The target was a DUF1653 domain-containing protein from an Alphaproteobacteria bacterium.

Target sequence: MKTLETYKHYKGGLYIKLYEALHTETNEELVIYACAVRGEIFARPKSQFYADIQEGDYSGPRFQLINHGMSKEDARTFLKEEF

Starting nanobody, numbered sequentially along the chain: QVQLVESGGGLVQAGGSLRLSCAASGRISSDYAMAWFRQAPGKEREFVAAVWWFGITDYADSVKGRFTISRDNAKNTVFLQMNSLKPEDTAVYYCAAIDADKNVDRQEDVDYWGQGTQVTVSS

Predicted complex (target, then binder):
């Protein structure tokens, strides 16, 4: 069974990666992800999602992988969403 | 208003184990991640581990594989199981509650601190 990855954002918050998508107008690859606490859905260019960044004193990944064993069933329960 | 009270600290030989507990007074909602920080003499308080309401965890690299954080939402209690303790783990350990939308590993973002419990690991 395929599992989902969970990431910590450098400004805070816990996020679940849901999909990768292709933007049909620009051909840009996107990551589709959700806030684990509030369930809101976001899209971000894949290159930016996986980028290292430098902001103020922080230098490191924009999204840091912290879990890769979450089942889709658990994610639906945590997000209170159908997807 | 939330009060956090740590317990379970003490003196232990290197290689030993301790289990810390943090009891919260008042309701800790799913809007809070719970964490442990520690502070050795002369050093800044540093992140140890965090657990979100759903049981997802994060750890500082220095403790990964040796420490396990957990929370019992029904009892409003957070635990830190510390195994394979090293003298470098000697510190005052603080329980913390942080808004889950903030950086749980930044002491500046902590909303509530416990009083701390001393852990001393002798060589």
């Amino acid at each position: 069974m395929k599992t989902l990855e969970t990431y910590k954002h450098y400004k805070g918050g816990l996020y679940i990666k849901l999909y990768e998508a292709l933007h049909t107008e620009t051909n840009e690859e996107l990551v589709i992800y959700a806030c684990a606490v509030r369930g809101e859905i976001f899209a971000r260019p894949k290159s930016q999602f996986y980028a290292d960044i430098q902001e103020g004193d922080y230098s490191g990944p924009r999204f840091q992988l912290i879990n890769h064993g979450m089942s889709k069933e658990d994610a639906r329960t945590f997000l209170k969403e159908e997807f | 208003q939330v009060q956090l009270v740590e317990s379970g600290g003490g003196l232990v030989q290197a290689g030993g184990s301790l289990r810390l507990s943090c009891a919260a007074s008042g309701r800790i909602s799913s809007d809070y991640a719970m964490a442990w920080f520690r502070q050795a003499p002369g050093k800044e308080r540093e992140f140890v581990a965090a657990v979100w309401w759903f049981g997802i965890t994060d750890y500082a690299d220095s403790v990964k594989g040796r420490f396990t954080i957990s929370r019992d939402n029904a009892k409003n209690t957070v635990f830190l199981q510390m195994n394979s303790l090293k003298p470098e783990d000697t510190a005052v350990y603080y329980c913390a509650a942080i808004d889950a939308d903030k950086n749980v590993d930044r002491q500046e973002d902590v909303d509530y601190w416990g009083q701390g419990t001393q852990v001393t690991v002798s060589s």

All structures and binding outcomes described here were computed, not measured.

## Trial 1: D101→L

The first substitution, D101→L, replaced an aspartate in the nanobody's CDR3. The starting design had no reliable pose, so the aspartate's contacts were unknown. The variant scored above the start and became the reference, the design on which further substitutions were made.

L101 formed a backbone-to-backbone hydrogen bond with target G13 and packed against target V37 and R38. Leucine probably suited the valine and the arginine's hydrocarbon stem, helping the loop settle.

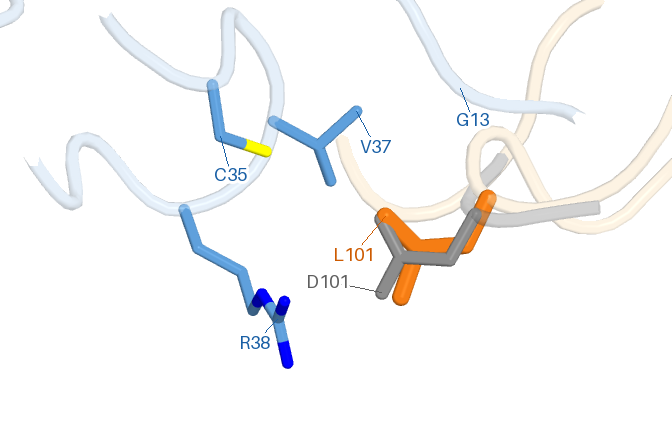
D101→L beside target G13, V37 and R38, with the old side chain gray, the new one orange and target residues blue. Throughout, dashed lines are the polar contacts of just the one model drawn; only those that persist from model to model count as bonds in the text.

## Trial 2: D31→Y + I56→H + L101→M

This trial changed all three binding loops. In CDR1, D31 grazed target V37; in CDR2, I56 lay against target T6, L14, I66 and M70; and L101 held the contacts just described.

The combination was predicted to bind worse than the reference and was dropped. It gave no dependable pose, and no single substitution could be blamed.

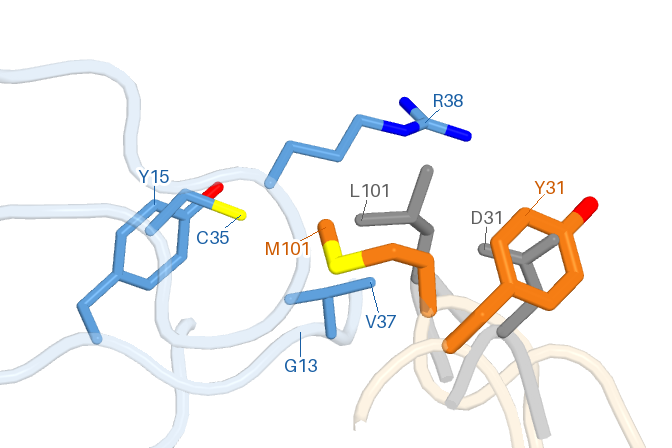
L101→M + D31→Y near target G13, Y15, V37 and R38.

## Trial 3: K102→I

K102→I put a branched hydrocarbon in place of a CDR3 lysine that only brushed target G12 and G13. It scored far below the reference and could not be placed with confidence. Such light contacts did not explain the loss, though a largely exposed position may favor a charged side chain.

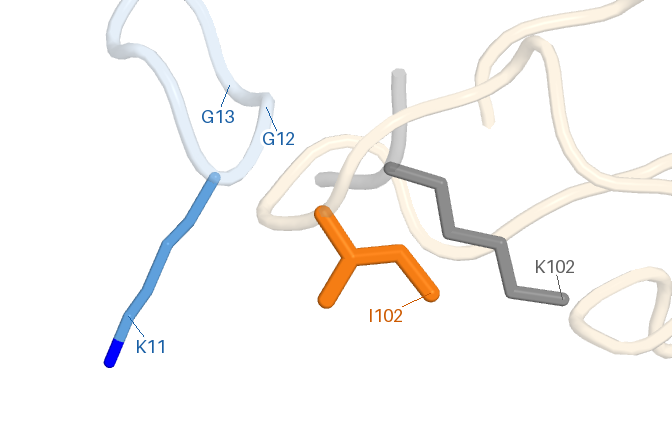
K102→I beside target K11, G12 and G13.

## Trial 4: W52→M

In CDR2, W52→M exchanged a tryptophan resting on target L14 for a flexible methionine. Predicted binding was far worse, and no clear pose remained. Both residues are hydrophobic, so the broad, rigid ring was probably what mattered.

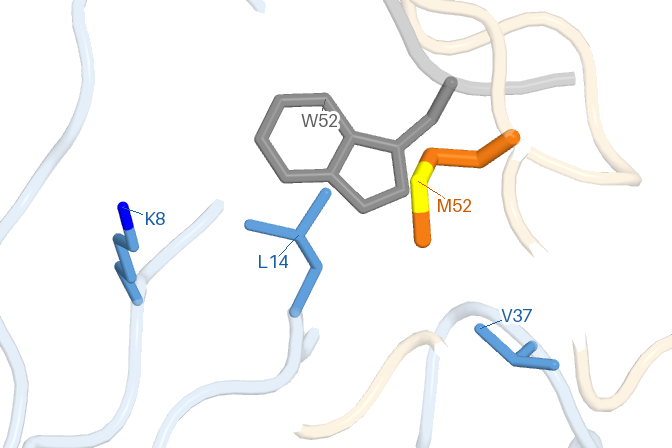
W52→M with target K8, L14 and V37.

## Trial 5: S30→T + D31→N + K102→D

The nanobody's S30 and D31 each skimmed target V37, while K102, whose charge was reversed here, lightly met target G12 and G13. This variant scored far below the reference and lacked a reliable pose. Losing the lysine was a plausible cause, given trial 3, but the CDR1 changes could also have contributed.

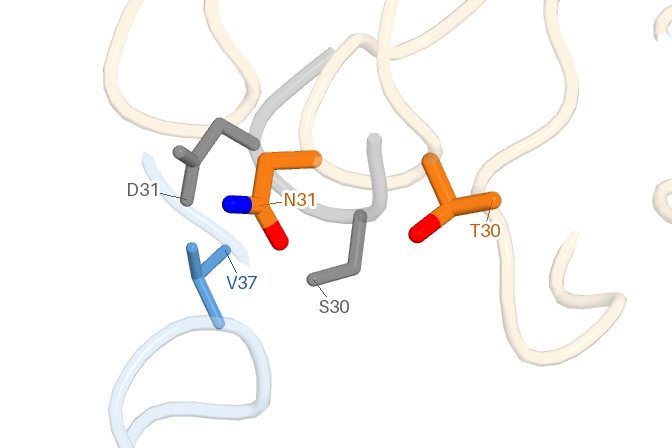
S30→T + D31→N near target V37, with the variant laid onto the reference's pose.

## Trial 6: S30→L + F54→E + N103→I

Before these substitutions, S30 grazed target V37, F54 in CDR2 packed against target M70 and F78, and N103 in CDR3 hydrogen-bonded to the backbone of target Y10 and G12.

The result was predicted to bind far worse, with no trustworthy pose. A charged glutamate would be a poor partner for methionine and phenylalanine, although its effect was not isolated.

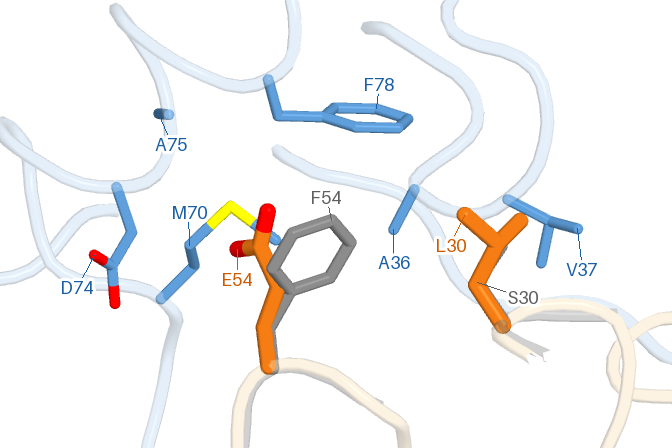
F54→E + S30→L laid onto the reference's pose, near target V37, M70, D74 and F78.

## Trial 7: I56→W

I56→W enlarged the CDR2 side chain that sat among target T6, L14, I66 and M70. The design scored far below the reference. No convincing pose emerged, suggesting that this patch accommodated a compact hydrophobic group more readily than a bulky ring.

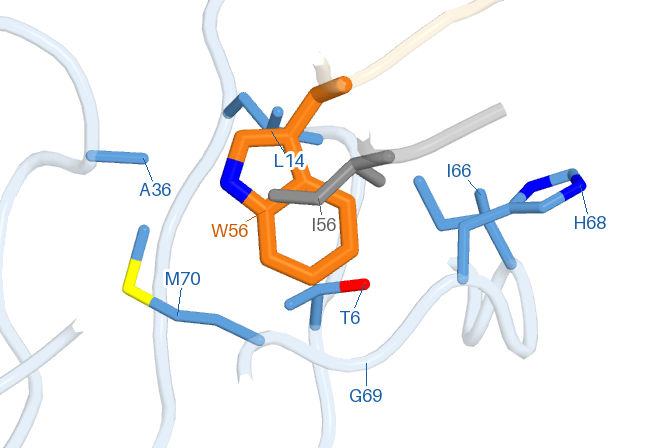
I56→W among target T6, L14, I66 and M70.

## Trial 8: N103→L

N103→L removed the CDR3 amide that hydrogen-bonded to the backbone of target Y10 and G12. The variant was predicted to bind better and became the reference, now carrying D101→L + N103→L.

Leucine packed against target K11 and G12. It is close to asparagine in shape, and its nonpolar contact with this target loop apparently outweighed the lost hydrogen bonding, which often gains little where water competes for the same partners.

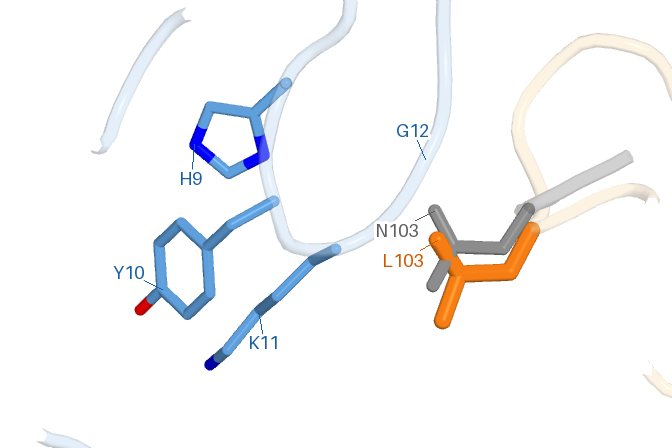
N103→L beside target H9, Y10, K11 and G12.

## Trial 9: I56→V + L101→F + K102→L

In the new reference, I56 touched target L14, I66, G69 and M70. L101 retained its contacts with target G13, V37 and R38, and K102 brushed target K11, G12 and G13.

Together the substitutions scored far below the reference and left the pose uncertain. Shortening residue 56, enlarging 101 or removing the charge at 102 could each have been responsible.

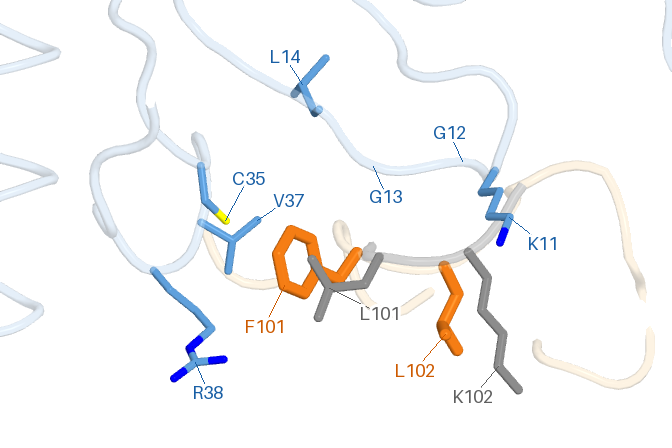
L101→F + K102→L near target K11, G13, V37 and R38.

## Trial 10: F54→V

F54→V removed a CDR2 ring that lay against target M70, D74 and F78. Predicted binding was essentially unchanged, and the reference kept its phenylalanine. Valine still reached target M70 and F78, which suggested that a small hydrophobic side chain was enough here.

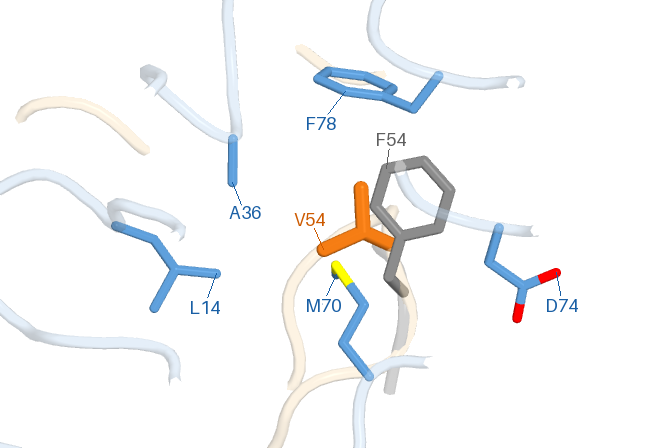
F54→V with target L14, M70, D74 and F78.

## Trial 11: V110→A

V110→A trimmed a CDR3 residue that had no consistent contact with the target. It scored about level with the reference and was not carried forward. Alanine made no lasting contact either, which probably explained the indifference.

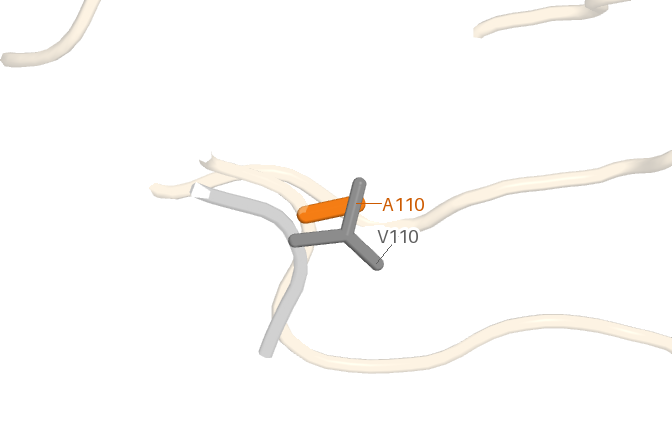
V110→A, with no target residue near enough to draw.

## Trial 12: I56→E

I56→E introduced a negative charge where isoleucine met target L14, I66, G69 and M70. The variant was predicted to bind far worse and had no reliable pose. Burying a carboxylate against these nonpolar residues would likely strip away its water without offering a partner in return.

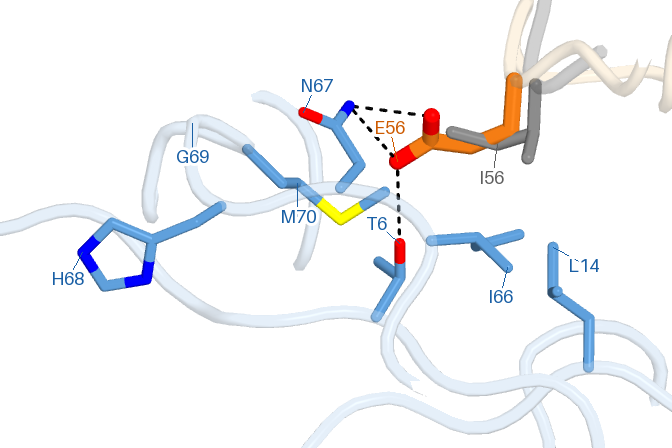
I56→E among target L14, I66, G69 and M70.

## Trial 13: K102→L

K102→L, part of trial 9, now came alone, replacing the lysine that skimmed target K11, G12 and G13. It scored far below the reference, and the pose was again unresolved.

This substitution could therefore have accounted for trial 9's loss by itself. The contacts offered no explanation, but lysine may have supported the loop's shape or the charge balance around it.

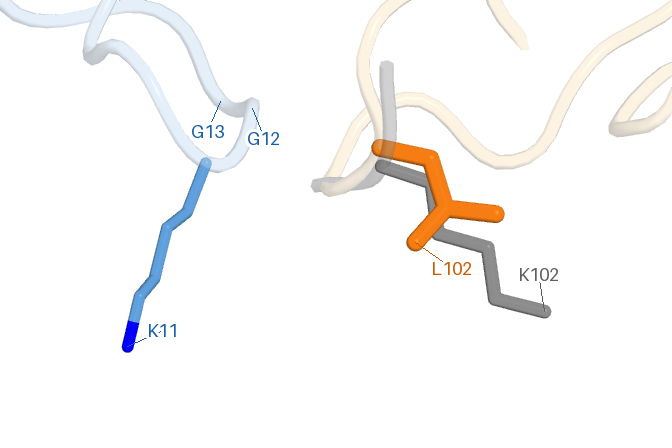
K102→L beside target K11, G12 and G13.

## Trial 14: S30→R + F54→I + T57→P

In CDR1, S30 only grazed target V37. In CDR2, F54 rested on target M70, D74 and F78, while T57 had no steady partner. The combination scored above the reference and replaced it, so all three substitutions were carried forward.

R30 packed against the target's helical residues F78 and E82, forming a salt bridge with E82. I54 contacted target L14, M70 and F78, and P57 lightly touched target I66 and N67. Unchanged nanobody residues gained contacts too: W52 with target I66, W53 with target F78, and I56 with target N67. Both the charge pair and a snugger CDR2 may have helped, but their contributions could not be separated.

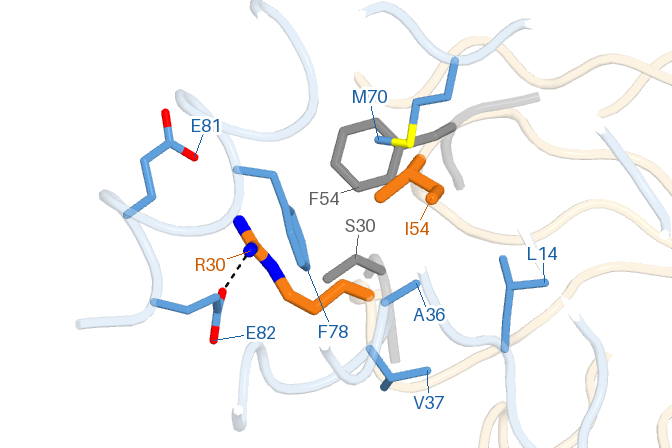
F54→I + S30→R with target L14, M70, F78 and E82.

## Trial 15: I54→T

I54→T put a smaller, hydroxyl-bearing side chain where isoleucine touched target L14, M70 and F78. Predicted binding was worse than for the reference.

Of those partners, threonine kept only F78. The nanobody's R30 lost its packing and salt bridge with target E82, gaining hydrogen bonds to the backbone of target A36 and F78, while I56 picked up target M70. These gains apparently did not repay the lost hydrophobic contact and charge pair.

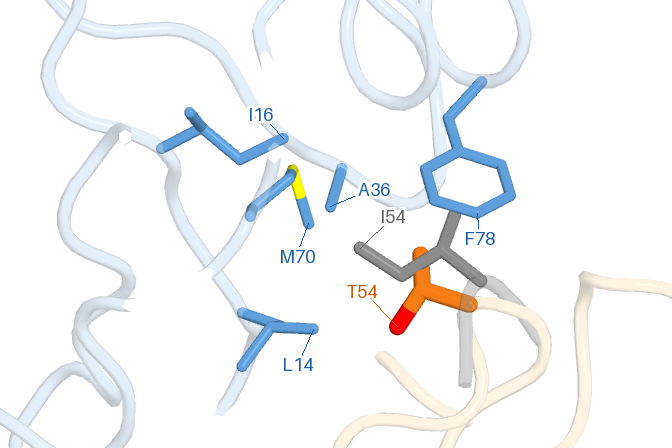
I54→T near target L14, A36, M70 and F78.

## Trial 16: W52→F

W52→F shrank the CDR2 aromatic that now spanned target K8, L14 and I66. It scored below the reference and was not kept.

Phenylalanine reached only target L14. The nanobody's A100 gained a backbone hydrogen bond with target G13, and R30 stopped packing against target E82. As with methionine, the smaller side chain seemed unable to cover the surface that tryptophan did.

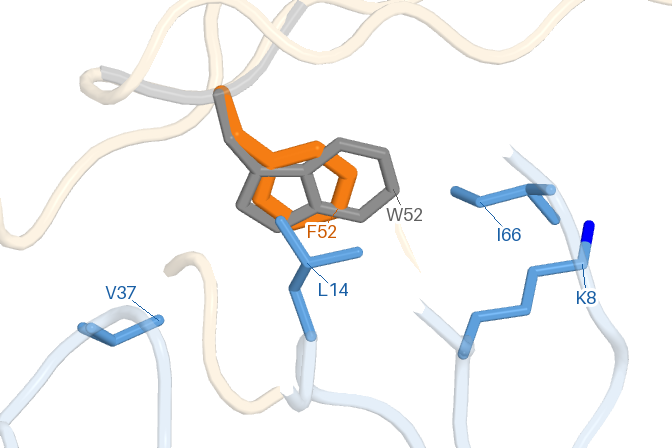
W52→F with target K8, L14, V37 and I66.

## The final design and what the predictions favored

The best design came from trial 14 and carried S30→R + F54→I + T57→P + D101→L + N103→L. It was predicted to bind far better than the start, with moderate confidence in its modelled interface.

Final sequence: QVQLVESGGGLVQAGGSLRLSCAASGRISRDYAMAWFRQAPGKEREFVAAVWWIGIPDYADSVKGRFTISRDNAKNTVFLQMNSLKPEDTAVYYCAAIDALKLVDRQEDVDYWGQGTQVTVSS

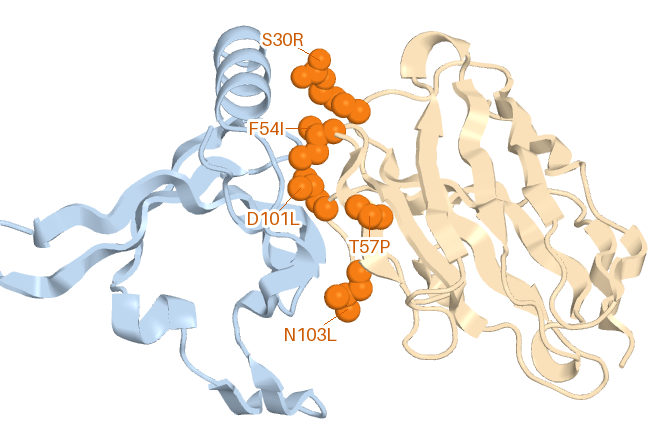
The final complex, with the target pale blue, the nanobody pale orange and side chains that differ from the start as orange spheres.

The predictions favored a hydrophobic CDR2 over target L14, I66, M70 and F78: tryptophan at nanobody position 52, isoleucine at 56 and a nonpolar residue at 54, where valine matched phenylalanine and isoleucine beat threonine. W53 added contact with target F78. In CDR3, they favored leucine at 101, against target V37 and R38 with a backbone bond to G13, and at 103, against target K11 and G12. Salt bridges joined nanobody R30 to target E82 and nanobody D58 to target K8, though neither was tested alone.

The changes to avoid, by these predictions, were a smaller side chain at nanobody position 52, a polar one at 54, and bulk or negative charge at 56. They also favored keeping K102: despite its slight contact with the target, every variant that replaced it scored far below the reference.